The surface that the binder covers is a patch of strands and loops, with hydrophobic side chains in the middle and charged ones along the rim. It belongs to a type II secretion system protein GspE N-terminal domain-containing protein from an Omnitrophica bacterium, and the binder is a helical miniprotein of 89 residues.

Target sequence: MVYSRREIISKKQLFGQILLKRGLITDEQLRDALEAQKKYGGVLGEILVKLGYLTERDVVVALIVQCGFPYIAVNKYDIDPKVLTLLSEEKAKQFNAIPLDKVGDVLSVVMANPLDIATIEEIEKITNCKVATFIATKTEIEEAIKRCYSKKE

Starting binder sequence: MITEEKLEKIFEKFEKKNEELEFSFYEAMEIFEKIMERVIKEVKNSKDKKLVRRFLQRFNLFFHQKFPEYASEQLEALFDKYLEEIDER

The predicted pose of the binder on its target:
């Protein structure tokens, strides 16, 4: 699914409230995470994990169920080298993202933070593709980058 | 003969029919299985295996994107089954 900028913004605004509504975090836990976000920056889901209120997998499940990002077990994928060259290893590490496949003008990309509109737009600019986003944990993506790009260099 | 162009055309036809007919999960799955059964029979060498593995992965991305509510261990087991069938050829 290729989401528009407005759709991603809408999903971002609802994420914290959906976690509350589903009982995955308390009001106090959300307030703590929002305060930390104001003070140090960062992505709300990652902050909730760092504070111990959610696991990485809890964040991924919430993004799947509540925001509609499809999960992919990226470490099982054999990515075509032609697709990997569309995004450099440096950019993949910077963006916490790795390209999976290109069909026509659509590039399937797995991201740790699929709500990061600026990164999605930058990938679209670099690759001249529309980005279809998938989600995996940050740890899974880091492992995939090491595996896939080390074969090239 | 298996070529990257042939596999791309098969997938494009499948996607186009899905857009036109709005397949249910079960309709899409049935068509996918028939496609994979036919394509796997044509595998003759390691080059074919590589192309067909990536073709299978393309369907995996499609099902996870179009039918996220059906993503399950059972669905992944089916993809793993086809992956094994490709490798055994």
């Amino acid at each position: 699914m290729v989401y528009s900028r407005r759709e991603i913004i809408s999903k971002k605004q609802l994420f914290g409230q959906i976690l509350l509504k589903r009982g995955l975090i308390t009001d106090e836990q959300l307030r703590d995470a929002l305060e930390a976000q104001k003070k140090y920056g960062g992505v709300l889901g990652e902050i909730l994990v760092k504070l111990g209120y959610l696991t990485e997998r809890d964040v991924v499940v919430a993004l799947i169920v509540q925001c509609g990002f499809p999960y992919i077990a990226v470490n099982k994928y054999d990515i075509d080298p032609k697709v990997l060259t569309l995004l450099s290893e440096e950019k993949a590490k910077q963006f916490n993202a790795i390209p999976l496949d290109k069909v026509g003008d659509v590039l399937s990309v797995v991201m740790a933070n699929p709500l990061d509109i600026a990164t999605i737009e930058e990938i679209e600019k670099i690759t001249n593709c529309k980005v279809a986003t998938f989600i995996a944990t940050k740890t899974e993506i880091e492992e995939a980058i090491k595996r896939c790009y080390s074969k090239k260099e | 003969m298996i070529t990257e162009e042939k596999l791309e055309k098969i997938f494009e036809k499948f996607e186009k029919k899905n857009e036109e007919l709005e397949f249910s999960f079960y309709e899409a799955m049935e068509i996918f299985e028939k496609i994979m059964e036919r394509v796997i029979k044509e595998v003759k060498n390691s080059k074919d295996k590589k192309l067909v593995r990536r073709f299978l992965q393309r369907f995996n991305l499609f099902f996870h994107q179009k039918f996220p509510e059906y993503a399950s261990e059972q669905l992944e087991a089916l993809f793993d089954k086809y992956l094994e069938e490709i490798d055994e050829r």

At the outset, the binder's third helix makes most of the contacts, setting L61 against the target's I72, Y77, L100 and F134. All structures and binding effects described here are computed, and none has been tested by experiment. Each round applies mutations to the binder and compares the result with the baseline, the best design up to that point.

The first round combines R54→H, N60→Y and Q65→F. In the starting binder, R54 forms salt bridges with the target's D78 and D80, N60 hydrogen-bonds to Y77, and Q65 lies against M1 and F134. The variant ranks far lower and is dropped. It has no reliably modelled placement on the target, so its contacts cannot be read. Replacing arginine with the mostly neutral histidine plausibly costs the salt bridges, although either new aromatic ring could also contribute.

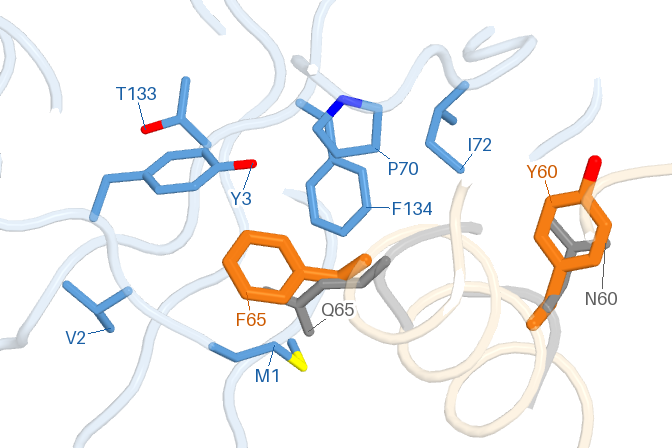
Q65→F and N60→Y near the target's M1, P70, I72 and F134, with old side chains in gray, new ones in orange and target residues in blue. Throughout, dashed lines are the polar contacts of just the one model drawn; the text follows the consensus of the predictions, so the two can differ.

Round two introduces F59→L, H64→N and P68→V. Of the original residues, only H64 engages the target consistently, resting on I72 and hydrogen-bonding to the backbone of Y71. Computed binding goes up, and all three mutations enter the baseline. N64 keeps the I72 contact without the hydrogen bond, V68 meets the target's G68 and P70, and L59 stays out of the interface. Elsewhere, binder R53 gains a hydrogen bond to the backbone of target K76, and binder F79 settles against K76 and Y77. This suggests a small reseating of the binder, which cannot be assigned to one mutation.

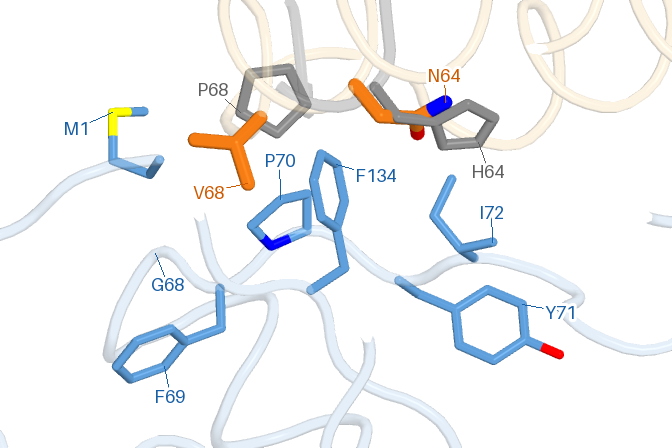
H64→N and P68→V beside the target's G68, P70, Y71 and I72.

Next come R53→Y and Q57→L. R53 holds the backbone bond to target K76, while Q57 lies on Y77 and D78 and hydrogen-bonds to both. The pair is predicted to be very harmful and is not kept. Y53 rests on D78, and L57 sits among the target's I72, Y77, I79 and L100, but the hydrogen bonds are gone, and binder L61 and N64 lose their contacts with Y77 and I72, respectively. The added hydrophobic contact apparently cannot replace polar bonds that position the helix.

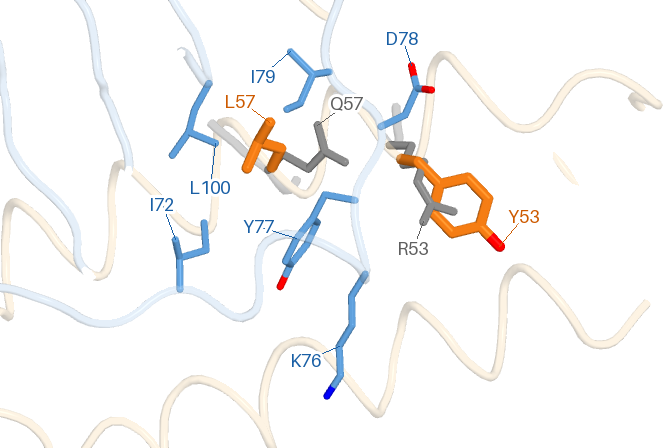
Q57→L and R53→Y with the target's I72, K76, Y77, D78 and L100.

The fourth round tests F11→Y, at a residue that only grazes target V103, and Q65→W, at one that touches target M1 and F134. This design ranks higher and becomes the baseline. Y11 remains peripheral, whereas W65 spreads across the target's M1, V2, P70 and F134. A broad ring covers this nonpolar patch more fully than glutamine can, making tryptophan the likelier source of the gain, though it is not tested alone.

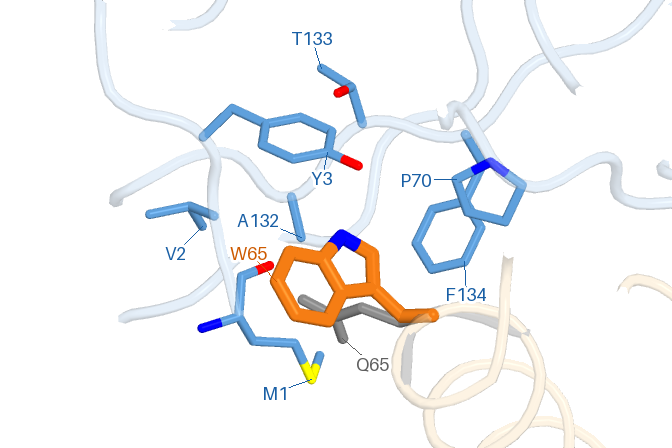
Q65→W among the target's M1, V2, P70 and F134.

Round five pairs R58→L with F79→K. R58 forms a salt bridge with target D101, bonds to the backbone of K102 and leans on V103, while F79 lies against K76 and Y77. The change is expected to reduce affinity sharply, so the baseline stands. No dependable binding arrangement emerges. Leucine cannot make arginine's polar bonds, and lysine would bring a positive charge near target K76, so either mutation could be responsible.

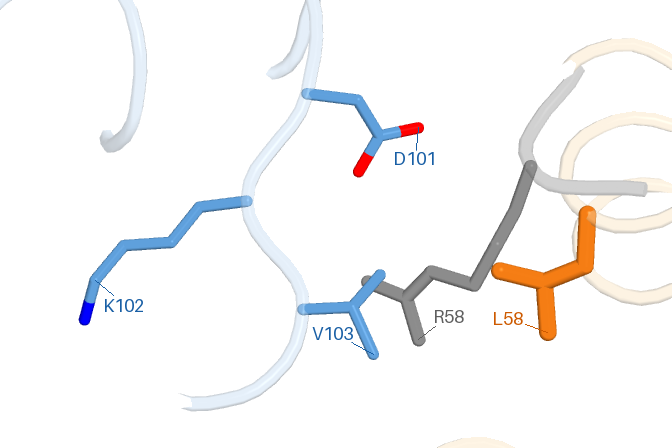
R58→L next to the target's D101, K102 and V103.

In round six, K50→T and Y70→E replace binder residues with no persistent target contact. The combination is computed to be favorable and is carried forward. T50 just brushes target D78, E70 stays clear, and binder E4 acquires a salt bridge with target K82. These modest differences do not clearly explain the improvement.

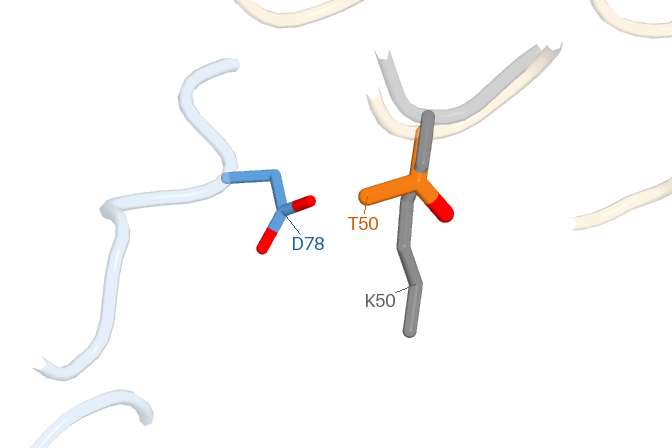
K50→T near the target's D78.

Round seven makes N60→D and W65→Y. N60 hydrogen-bonds to target Y77, and W65 in the present baseline covers V2, Y3, P70 and A132 through F134. The mutations are predicted to be harmless but bring no gain, and the baseline is retained. D60 preserves the bond to Y77 and also rests against it. Y65 covers a smaller area, comprising the target's M1, A132 and F134, but adds a hydrogen bond to the M1 backbone, which may compensate.

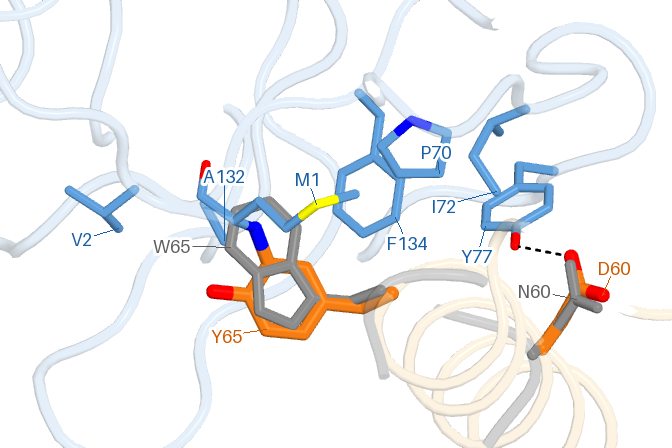
W65→Y and N60→D with the target's M1, Y77, A132 and F134.

The eighth round applies R58→M and F79→H, at the arginine that spans target D101 through V103 and the ring that lies on K76 and Y77. Computed binding goes down steeply, and the variant is discarded. As in round five, its position on the target is uncertain. Methionine offers length without charge, and histidine is a smaller, more polar ring. At least one of the original side chains seems important, but because they change together both times, their roles remain entangled.

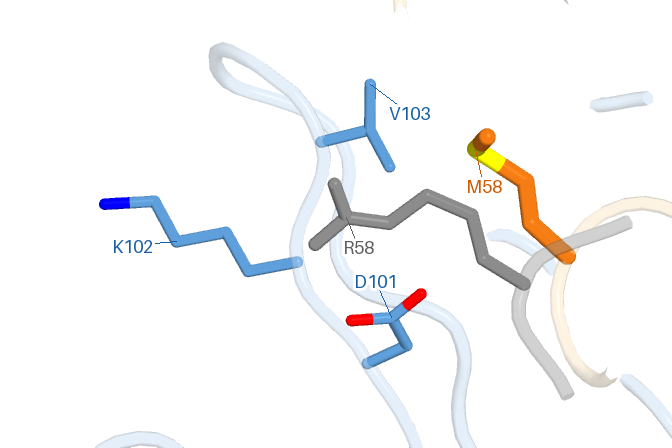
R58→M alongside the target's D101, K102 and V103.

Round nine joins M29→L, N60→D and E88→K. Only N60 has a regular partner on the target, Y77. The design ranks about level with the baseline and is not adopted. L29 and K88 remain away from the interface, and D60 again bonds to Y77, probably because aspartate resembles asparagine in size and can likewise accept a hydrogen bond.

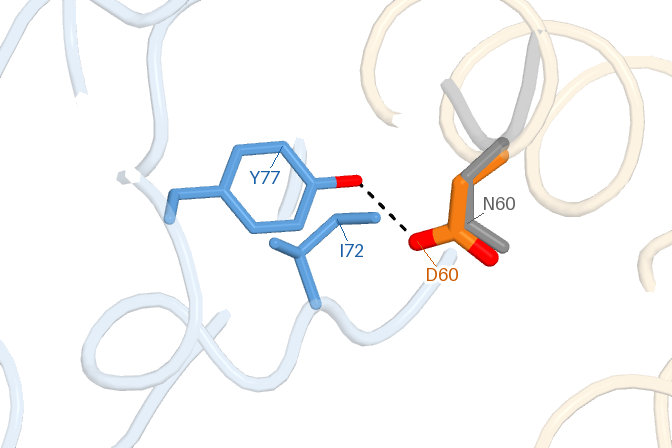
N60→D near the target's I72 and Y77.

In round ten, E4→K accompanies N60→D and W65→Y. E4 pairs with target K82 but also sits near the like-charged D80, while N60 bonds to Y77 and W65 covers the patch around F134. The net effect is computed to be neutral, leaving the baseline in place. K4 pairs with target D80 and now faces like charge at K82, apparently trading one attraction and repulsion for another. D60 keeps its bond, and Y65 hydrogen-bonds to the backbone of target M1 and V2.

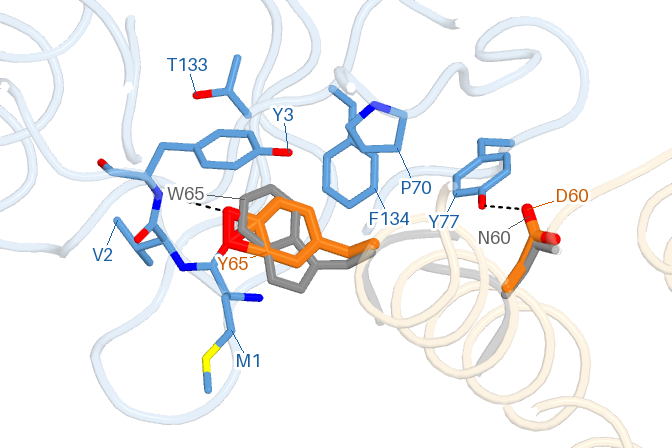
W65→Y and N60→D with the target's M1, V2, Y77 and F134.

Round eleven turns to the binder's second helix with Y26→D and F32→M, where neither original residue has a lasting target contact. Computed binding holds steady, and neither mutation is kept. The replacements also stay out of the interface, which probably accounts for the indifference.

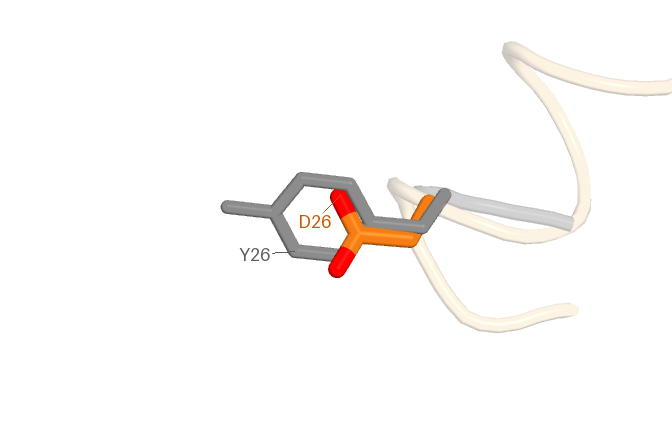
Y26→D, with no target residue close enough to be drawn.

Round twelve combines M1→G and E4→K. The binder's own M1 has no stable contact, and E4 lies between the target's D80 and K82. No appreciable change in affinity is expected, and the baseline stays. G1 finds no partner, and K4 only skims D80. The bridge to K82 is thus lost at little apparent cost, suggesting that it contributes little.

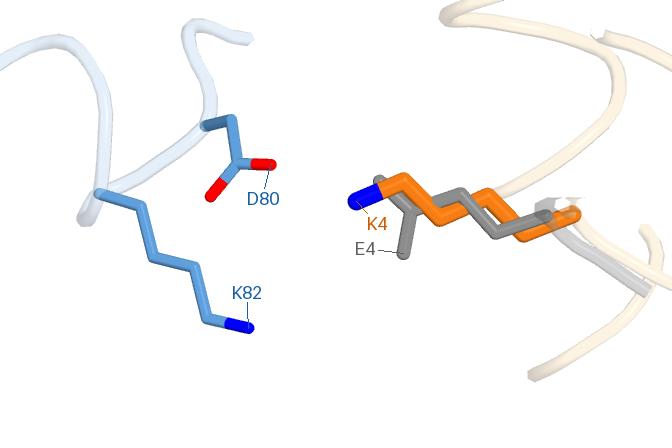
E4→K beside the target's D80 and K82.

The thirteenth round takes N60→D, at the partner of target Y77, together with E88→K, outside the interface. The variant ranks alongside the baseline without displacing it. D60 bonds to and rests on Y77, K88 remains unengaged, and binder V68 picks up target G68. Preserving the hydrogen bond again seems sufficient at position 60.

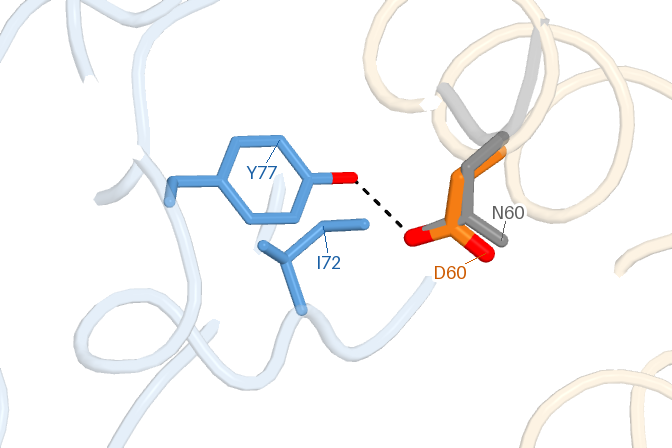
N60→D with the target's I72 and Y77.

Round fourteen groups S46→E with N60→D and W65→Y. S46 is clear of the target, whereas N60 bonds to Y77 and W65 lies on the patch around F134. The set is predicted to be harmless, with no advantage that would change the baseline. E46 makes no regular contact, and D60 and Y65 behave as in round ten. Binder R53 gains a salt bridge to target D78 while Q57 loses its backbone bond to Y77, changes that may offset each other.

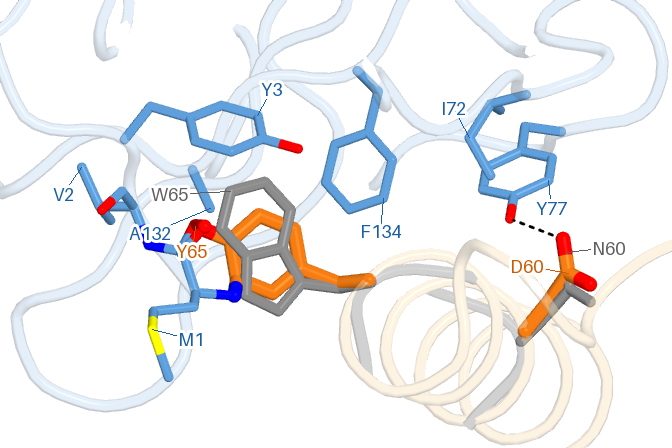
W65→Y and N60→D near the target's M1, V2, Y77 and F134.

Round fifteen introduces R54→K and N64→Y. R54 bridges the target's D78 and D80, and N64 touches I72. The pair is computed to be strongly unfavorable and is set aside. K54 reaches only D80, and Y64 still lies on I72. Although binder R53 now pairs with D78, Q57 loses its bond to Y77 and its packing against D78. Lysine may be unable to span both carboxylates as arginine's broad head does, but the bulkier tyrosine could also disturb the helix's position.

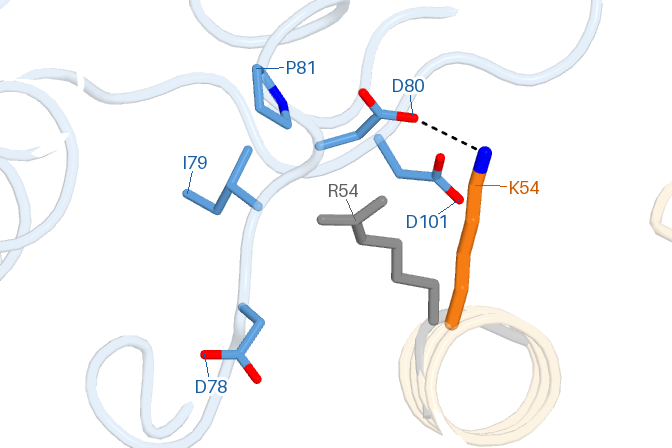
R54→K facing the target's D78 and D80.

Round sixteen brings together R54→E, L61→I and E76→D. R54 pairs with the target's D78 and D80, L61 sits on the central hydrophobic cluster, and binder E76 forms a salt bridge with target K76. The design ranks much lower and is rejected. E54 places negative charge near D80, I61 loses I72 while touching D101, and the shorter D76 no longer holds K76. Charge repulsion is a likely cause, though all three mutations remove contacts.

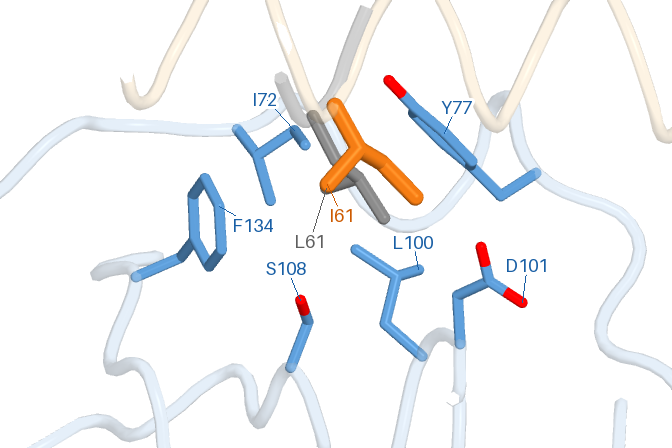
L61→I among the target's I72, Y77, L100, D101 and F134.

The best design overall is therefore the baseline from round six, carrying F11→Y, K50→T, F59→L, H64→N, Q65→W, P68→V and Y70→E. It ranks far higher than the starting binder, and its interface is modelled with confidence.

Final binder sequence: MITEEKLEKIYEKFEKKNEELEFSFYEAMEIFEKIMERVIKEVKNSKDKTLVRRFLQRLNLFFNWKFVEEASEQLEALFDKYLEEIDER

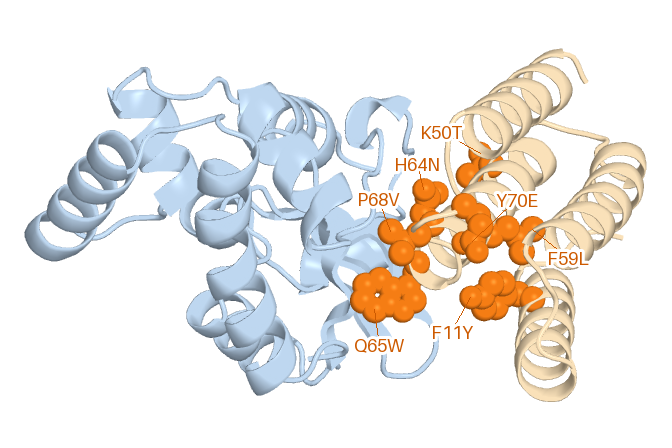
The whole final complex, with the target in pale blue, the binder in pale orange and side chains that differ from the start as orange spheres.

For this target, the predictions favor a helix with a hydrophobic center and polar anchors. Binder L61 covers the target's I72, Y77, L100 and F134, and a large aromatic at position 65, tryptophan or tyrosine, covers the adjoining patch. Arginines at binder positions 54 and 58 meet the target's D78, D80 and D101. Along the target's K76 to D78 stretch, the preferred designs use hydrogen bonds from R53, Q57 and either asparagine or aspartate at 60, supported by the F79 ring and by salt bridges from binder E76 and D80 to K76. The compact N64 and V68 suit the target's I72 and P70, while binder position 4 tolerates either charge. On the evidence of combined mutations, the changes to avoid are replacing R54 or R58, exchanging R53 and Q57 for hydrophobic residues, making position 79 polar, and possibly placing bulky rings at 60 or 64.